The starting design was an antibody Fv directed at a bacterial ferredoxin, a small iron-sulfur protein, and it sat against the target's cysteine-rich loops and neighbouring helices. All structures and outcomes here were computed, so each change in binding is a prediction and not a measurement.

Target sequence: MNNQKPSEPDVELADCIECGVCADLCPDVFEMTDAGYVRVIPQPVYPKDCVDEAIKHCPADCIRWNPQAPAGDES

Starting design: VH: QVQLQQSGAELVRAGSSVKMSCKASGYDFTNYLMNWVKQRPGQGLEWIGYIFPYIGIASYNEKFKGKTTLTVDRSSSTAYMQLRSLTSEDAAVYFCARLRTRRDDGKKFGFDSWGQGTTLTVSS VL: DIQMTQTTSSLSASLGDRVTISCRASQDISNKLNWYQQKPDGTVKLLIYYTDKLQSGVPSRFSGSGSGTDYSLTISNLEHEDIATYFCQQLSKQPWTFGGGTKLEIK

Predicted starting complex, target first:
């Protein structure tokens, strides 16, 4: 059985300009914290359509799906 | 050619409201946040907020939330700013300025095109 | 709010000079700093984004530098067309704030 982690979105905070667009497009997944930075809200399943919209419209290109990787060399 | 054409100068009585426009041309209106910026005479620039035409959602500088309403008409590629309950503190030049929201190369997060400004004068 | 300070409100220089305009943030803005030029007729254009990246169509005699809280705009070989007011802006944290401006005059 192939054991891979589920895809989840990730934000590179060092690149973020805190514009809030991702939270506007996908509020169930992204929120602006009180400190002003973007946080990914944990979800059991991430809605692909709105996350993809957030990635597409990020001015700083700072959002990505974490690529799924094999669970290492577990043979 | 990218152009942001703002509506003409306004002279409005204190206590009333005004609505000014910013018509965009030469680019995809939905790929950019439309920002609004206030400049009082002899003073610096203040960011008011933006509206994202793609979804029609605005974000405001808290200082301006009770003062301003930002809207768009996508069919005419026009952004609007309404100022309410005008006082002498609202007399200024107001600019619209775009910020790209579409992913691209590099970190091009500057206001790369500005309207010519709309001068608002408030009379007693 | 992040306060942006341009301590020099006005400066005068000669044609061909090199000038440096300073901008300081009240906290680290991680190089998310832009520079704008406002001509005497009121028109505004972007010069530099992300500290040191030159906007398309802007002459290479404009350059930016800095990090953390301290940033600078340098204009080399001053020309008459450089008479303007220069503003810095941070895009690290909303509200996105501007410096007070530095008015450049050519004597």
């Amino acid at each position: 059985m192939n054991n891979q982690k589920p895809s989840e979105p990730d934000v590179e905070l060092a690149d973020c300009i805190e514009c809030g667009v991702c939270a506007d497009l996908c509020p169930d997944v992204f929120e602006m914290t009180d400190a002003g930075y973007v946080r990914v809200i944990p979800q059991p399943v991430y809605p692909k359509d709105c996350v993809d919209e957030a990635i597409k419209h990020c001015p700083a290109d700072c959002i990505r799906w974490n690529p799924q990787a094999p669970a290492g060399d577990e043979s | 050619q990218v152009q942001l054409q703002q509506s003409g100068a306004e002279l409005v009585r204190a206590g009333s409201s005004v609505k000014m426009s910013c018509k965009a041309s030469g680019y995809d209106f939905t790929n950019y946040l439309m920002n609004w910026v206030k400049q009082r005479p002899g003073q610096g620039l203040e960011w008011i907020g933006y509206i994202f035409p793609y979804i029609g959602i605005a974000s405001y500088n808290e200082k301006f939330k009770g003062k301003t309403t930002l809207t768009v008409d996508r069919s005419s590629s026009t952004a609007y700013m309404q100022l309410r309950s005008l006082t002498s503190e609202d007399a200024a030049v107001y600019f619209c300025a775009r910020l790209r929201t579409r992913r691209d190369d590099g970190k091009k997060f500057g206001f790369d095109s500005w309207g010519q400004g709309t001068t608002l004068t408030v009379s007693s | 709010d992040i306060q942006m300070t341009q301590t020099t409100s006005s400066l005068s220089a000669s044609l061909g000079d090199r000038v440096t305009i300073s901008c300081r943030a009240s906290q680290d803005i991680s190089n998310k700093l832009n520079w704008y030029q406002q001509k005497p007729d009121g028109t505004v254009k972007l010069l530099i984004y992300y500290t040191d990246k030159l906007q398309s169509g802007v002459p290479s005699r404009f350059s930016g530098s800095g990090s953390g809280t301290d940033y600078s705009l340098t204009i080399s070989n001053l020309e008459h067309e450089d008479i303007a007011t220069y503003f810095c802006q941070q895009l690290s944290k909303q509200p996105w704030t501007f410096g007070g401006g530095t008015k450049l005059e050519i004597k």

Numbering runs sequentially along each chain, without an antibody scheme. The light chain read the target loop from Ala14 to Cys19, largely through backbone hydrogen bonds. Heavy-chain CDR-H2 covered target Val21, Asp24, Leu25, Glu53 and His57, while CDR-H3 reached target Asp15, Ile17 and the stretch from Lys56 to Cys58. Each step was compared with the working design, the best so far.

The first step put glycine in place of light-chain Lys32, histidine in place of light-chain Ser92 and lysine in place of light-chain Gln94. Predicted affinity worsened, and the complex had no reliable pose. Lys32 had hydrogen-bonded to the target backbone at Ala14 and Cys16, and Gln94 at Glu18 and Cys19, while Ser92 had only grazed the target. Glycine has no side chain to replace that of Lys32, one plausible cause.

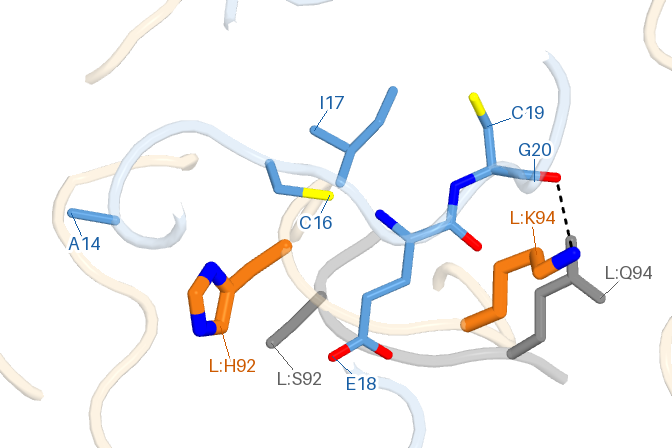
Light-chain Lys94 and His92 near target Ile17, Glu18 and Cys19, with old side chains gray, new ones orange and target residues blue. Throughout, dashed lines are the polar contacts of just the one model drawn; the discussion ignores those that don't recur across predictions.

Next came valine in place of heavy-chain Phe109 and asparagine in place of light-chain Trp96. This binder was predicted to underperform the working design and could not be placed with confidence. Both aromatics had lain against target Ile17, and Trp96 had also hydrogen-bonded to its backbone and touched Cys19. Shrinking both probably left that hydrophobic side chain poorly covered.

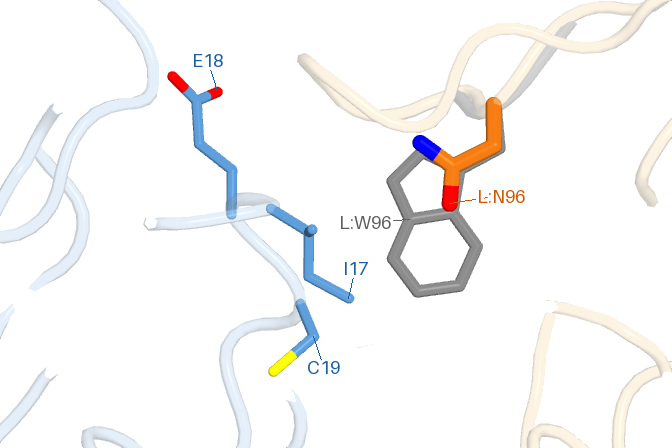
Asparagine in place of light-chain Trp96, overlaid on the earlier pose by target Ile17, Glu18 and Cys19.

Leucine in place of light-chain Lys32, with phenylalanine in place of light-chain Lys93, was expected to weaken binding. No dependable pose emerged. Lys93 had rested on target Glu18 and hydrogen-bonded to the backbone of Ala35. Neither new side chain can donate a hydrogen bond, and losing both positive charges probably suited this acidic surface badly.

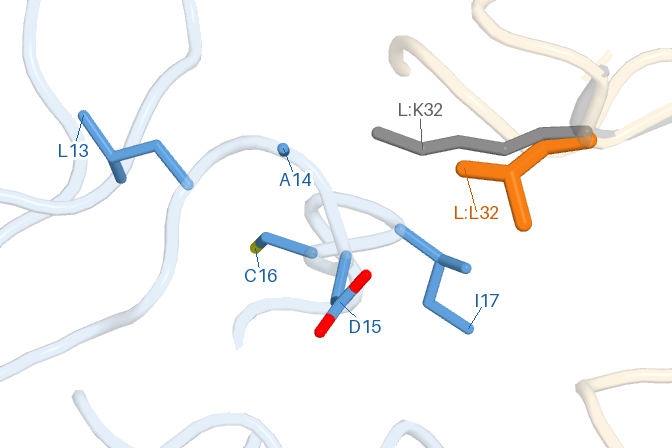
Leucine in place of light-chain Lys32, overlaid on the earlier pose by target Ala14, Asp15 and Cys16.

The heavy chain then received leucine in place of Tyr50, tryptophan in place of Phe52 and isoleucine in place of Thr101. Computed affinity fell, and the pose was uncertain. Tyr50 had hydrogen-bonded to the backbone of target Cys19, Phe52 had fitted against target Val21, Leu25 and His57, and Thr101 had met target His57 and Cys58. Tryptophan may have crowded its site, but the three effects could not be separated.

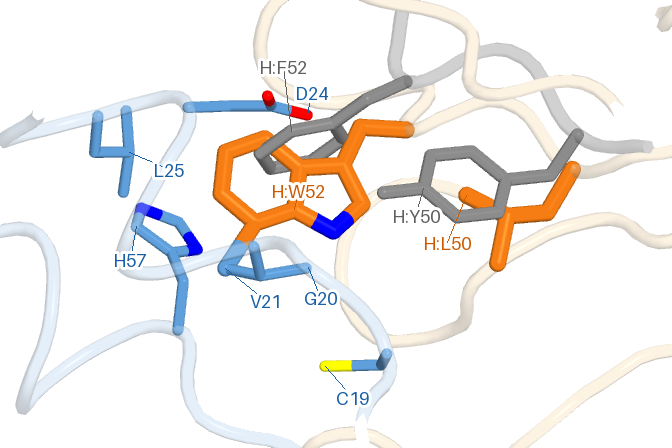
Heavy-chain Trp52 and Leu50 near target Cys19, Val21, Leu25 and His57.

The binder bearing asparagine in place of heavy-chain Leu33 and proline in place of heavy-chain Tyr54 was predicted to do worse than the working design. It too lacked a trustworthy pose. Leu33 had covered target Val21, a poor partner for a polar amide. Tyr54 had lain across target Leu25, Glu53 and His57, hydrogen-bonding to Glu53.

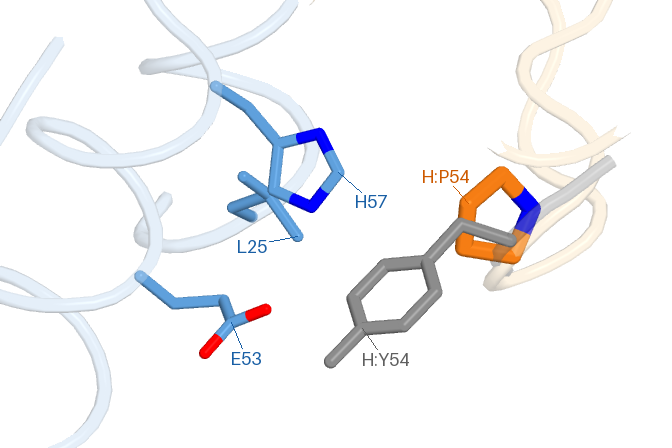
Proline in place of heavy-chain Tyr54, near target Leu25, Glu53 and His57.

Proline in place of heavy-chain Tyr54, now with lysine in place of heavy-chain Ile57 and glycine in place of light-chain Lys93, was expected to leave binding about as it was. Pro54 made no lasting contact, Gly93 only brushed target Glu18, and heavy-chain Phe52 lost target His57. However, Lys57 added a salt bridge to target Asp24, and heavy-chain Arg103 reached target Ile55, perhaps offsetting those losses. Tyr54 and Lys93 were thus dispensable in this combination. The starting design remained the working design.

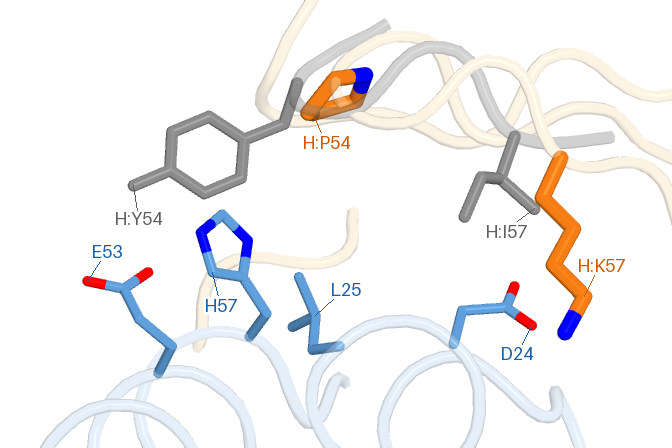
Heavy-chain Pro54 and Lys57 near target Asp24, Leu25, Glu53 and His57.

The following step placed isoleucine in place of heavy-chain Phe52 and tryptophan in place of light-chain Ser92. Modelled affinity declined, with no convincing pose. Isoleucine may have fitted the site between target Val21, Leu25 and His57 less well, or tryptophan may have been too bulky where serine had skimmed target Ile17 and Glu18.

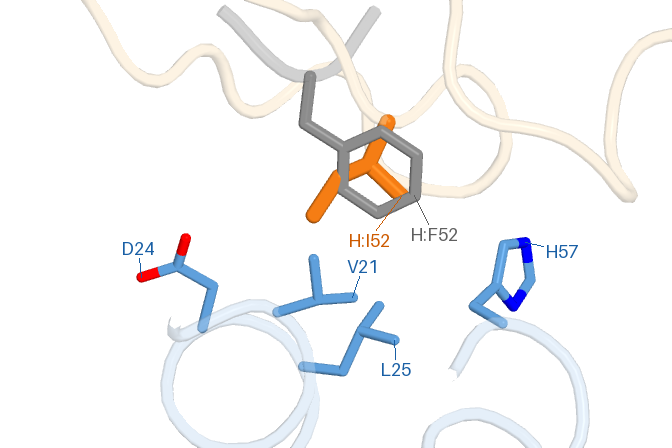
Isoleucine in place of heavy-chain Phe52, near target Val21, Leu25 and His57.

A variant with tyrosine in place of heavy-chain Arg102, methionine in place of light-chain Ser92 and phenylalanine in place of light-chain Trp96 fell behind the working design in the prediction. Its placement was unresolved. Arg102 had leaned on target Lys56. Phenylalanine lacks the ring NH of tryptophan, which may have cost the hydrogen bond to target Ile17.

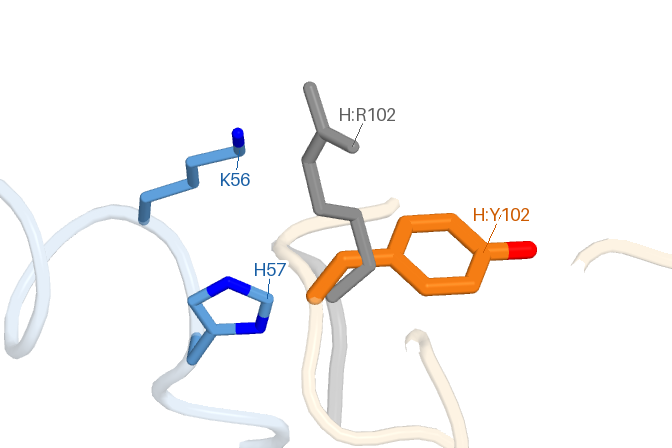
Tyrosine in place of heavy-chain Arg102, near target Lys56 and His57.

Lysine in place of heavy-chain Arg102, with glycine in place of heavy-chain Phe109, was expected to reduce binding, and again no firm pose was found. Lysine preserved the charge, whereas glycine removed a whole side chain from beside target Ile17, making it the likelier cause.

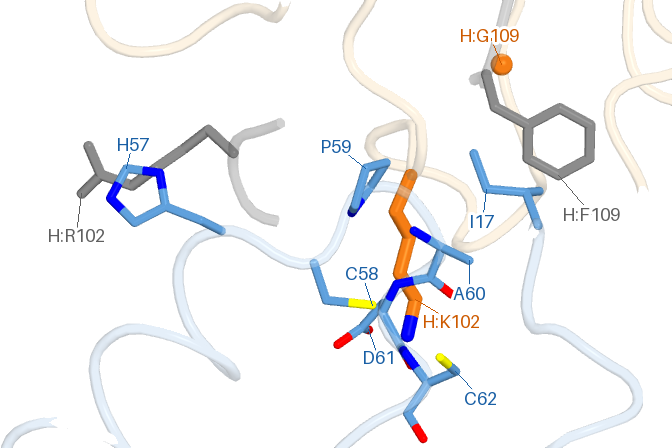
Heavy-chain Lys102 and Gly109, overlaid on the earlier pose near target Ile17, His57, Pro59 and Ala60.

Another step introduced phenylalanine in place of heavy-chain Tyr50 and isoleucine in place of heavy-chain Phe109. Predicted affinity improved. Phe50 gave up the hydrogen bond to target Cys19 and packed against that residue instead. Ile109 kept target Ile17 and added Pro59 and Ala60. A closer nonpolar fit probably explained the gain, though neither mutation was tested alone. Both were carried forward.

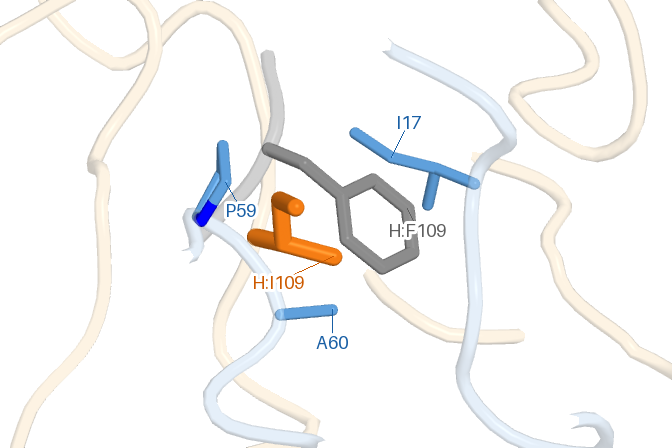
Isoleucine in place of heavy-chain Phe109, near target Ile17, Pro59 and Ala60.

With leucine in place of Phe52, serine in place of Arg100 and lysine in place of Arg103, all heavy-chain, the binder was predicted to outperform the working design. Leu52 touched its site more lightly, and Ser100, like the arginine, hardly met target Pro59. Where Arg103 had been marginal, Lys103 formed a salt bridge with target Asp61 and hydrogen bonds to the backbone of target Ile55 and Cys58.

Its neighbours shifted too. Heavy-chain Arg102 gained a salt bridge to target Asp15 and a hydrogen bond to the Ala60 backbone, and heavy-chain Thr101 bonded to the Pro59 backbone, although heavy-chain Ile109 lost target Ala60. This polar network around CDR-H3 plausibly drove the improvement, and all three mutations were kept.

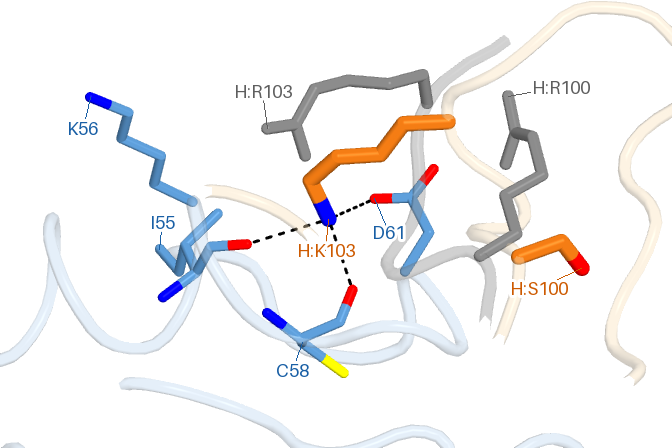
Heavy-chain Lys103 and Ser100, shown with target Ile55, Lys56, Cys58 and Asp61.

Aspartate in place of heavy-chain Tyr54, with lysine in place of light-chain Gln94, was expected to improve binding. Asp54 gave up target Leu25 but formed a salt bridge with Lys56 and a hydrogen bond to His57, despite lying close to the like charge of Glu53. Lys94 packed along target Glu18 and Cys19, keeping the backbone bond to Cys19. Heavy-chain Ile57 picked up target Leu25, while heavy-chain Leu33 lost a contact with target Pro59. Both mutations joined the working design. Lys94 had also appeared in the first step, a reminder that a mutation cannot be judged from one combination.

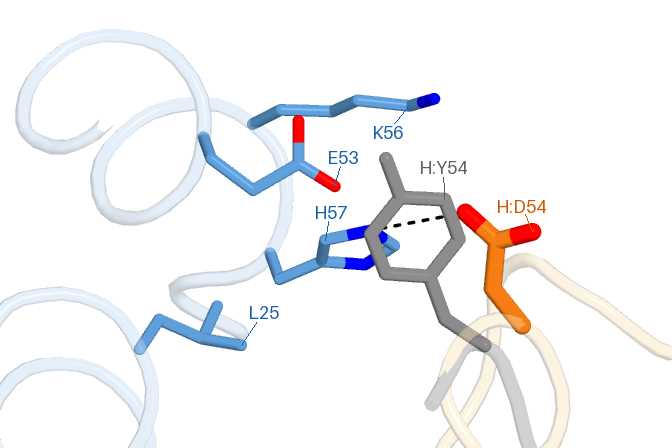
Aspartate in place of heavy-chain Tyr54, near target Leu25, Glu53, Lys56 and His57.

Then came methionine in place of heavy-chain Ile109 and tyrosine in place of light-chain Lys94. Computed affinity dropped sharply. Met109 retained target Ile17 and Pro59 and added Ala60, but Tyr94 scarcely reached target Glu18 and Cys19. The lost hydrogen bond and positive charge seemed the more probable cause.

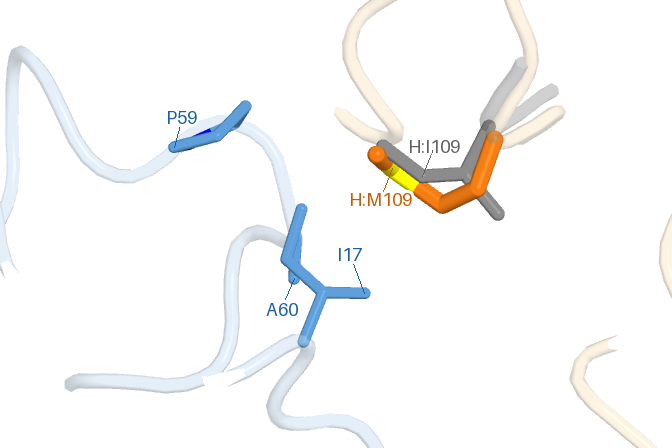
Methionine in place of heavy-chain Ile109, near target Ile17, Pro59 and Ala60.

The binder bearing arginine in place of heavy-chain Thr30 and valine in place of heavy-chain Phe50 was predicted to fall far below the working design. Position 30 stayed at the fringe of target His57. Phe50 had by then covered target Cys19 and Val21, and valine held neither, probably being too short. Heavy-chain Leu33 regained target Pro59, and heavy-chain Ile57 lost target Leu25.

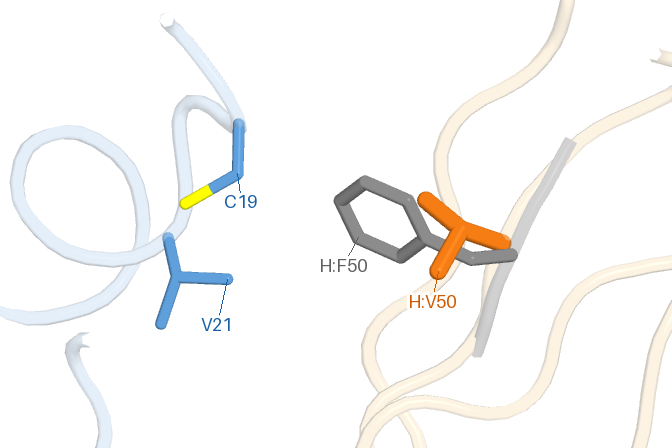
Valine in place of heavy-chain Phe50, near target Cys19 and Val21.

Leucine in place of heavy-chain Phe50, with isoleucine in place of heavy-chain Leu52, was expected to weaken binding. Leu50 only grazed target Cys19 and Val21, and heavy-chain Leu33 and Ile57 shifted as in the previous step. Ile52 added target Val21 and Leu25 to the His57 contact of Leu52, but this apparently could not make up for the missing ring.

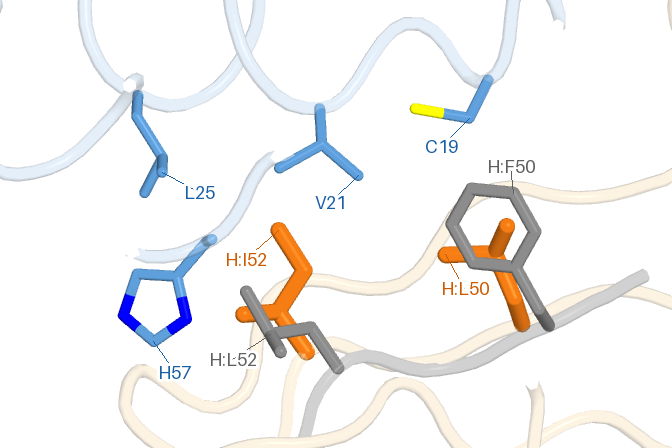
Heavy-chain Ile52 and Leu50 near target Cys19, Val21, Leu25 and His57.

Asparagine in place of heavy-chain Arg102 was paired with aspartate in place of light-chain Lys94. Predicted affinity worsened greatly, and no credible pose remained. Asparagine could not reproduce the salt bridge to target Asp15, and aspartate put a negative charge where lysine had lain along target Glu18. Either could have contributed.

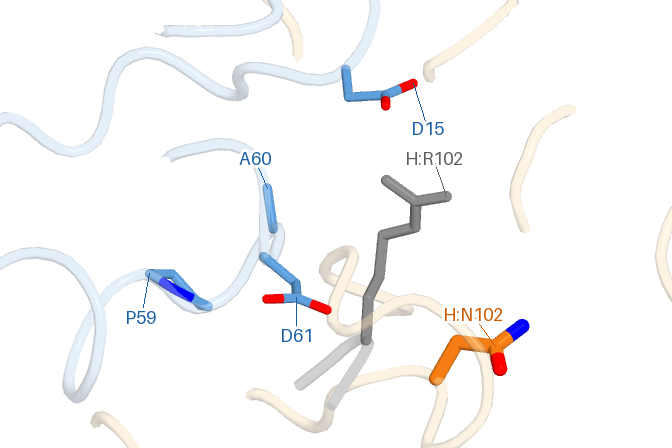
Asparagine in place of heavy-chain Arg102, overlaid on the earlier pose by target Asp15, Pro59, Ala60 and Asp61.

The best design overall was the one from the twelfth step. It carried heavy-chain Phe50, Leu52, Asp54, Ser100, Lys103 and Ile109 with light-chain Lys94. Its interface was confidently modelled, and it was predicted to bind far better than the starting design.

Final design: VH: QVQLQQSGAELVRAGSSVKMSCKASGYDFTNYLMNWVKQRPGQGLEWIGFILPDIGIASYNEKFKGKTTLTVDRSSSTAYMQLRSLTSEDAAVYFCARLSTRKDDGKKIGFDSWGQGTTLTVSS VL: DIQMTQTTSSLSASLGDRVTISCRASQDISNKLNWYQQKPDGTVKLLIYYTDKLQSGVPSRFSGSGSGTDYSLTISNLEHEDIATYFCQQLSKKPWTFGGGTKLEIK

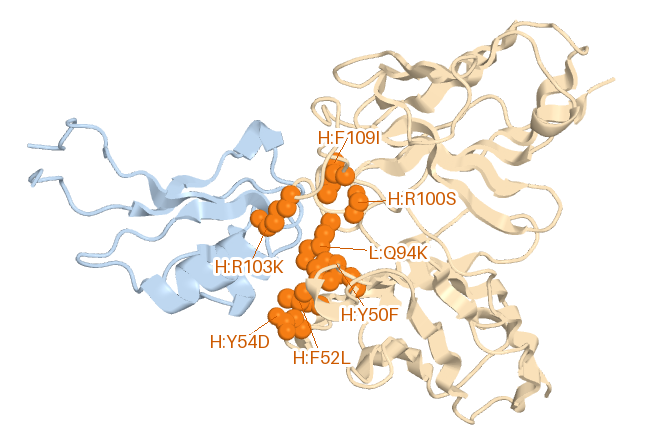
The whole final complex, with the target pale blue, the binder pale orange and side chains that differ from the start as orange spheres.

For this target, the predictions favored long, positively charged side chains facing acidic residues and exposed backbone: heavy-chain Arg102 at target Asp15, heavy-chain Lys103 at target Asp61, light-chain Lys32 at target Ala14 to Cys16, and light-chain Lys94 at target Glu18 and Cys19. Target Lys56 and His57 instead suited a small acid, heavy-chain Asp54. The nonpolar patch favored an aromatic ring at heavy-chain 50 against target Cys19 and Val21, isoleucine at heavy-chain 109 against target Ile17 and Pro59, and light-chain Trp96 both covering target Ile17 and bonding to its backbone.

Because mutations always came in groups, the warnings are inferences too. The predictions disfavored aliphatic residues at heavy-chain 50, very small ones at heavy-chain 109, larger ones at light-chain 92, tyrosine or aspartate at light-chain 94, and replacement of heavy-chain Arg102, light-chain Lys32 or light-chain Trp96.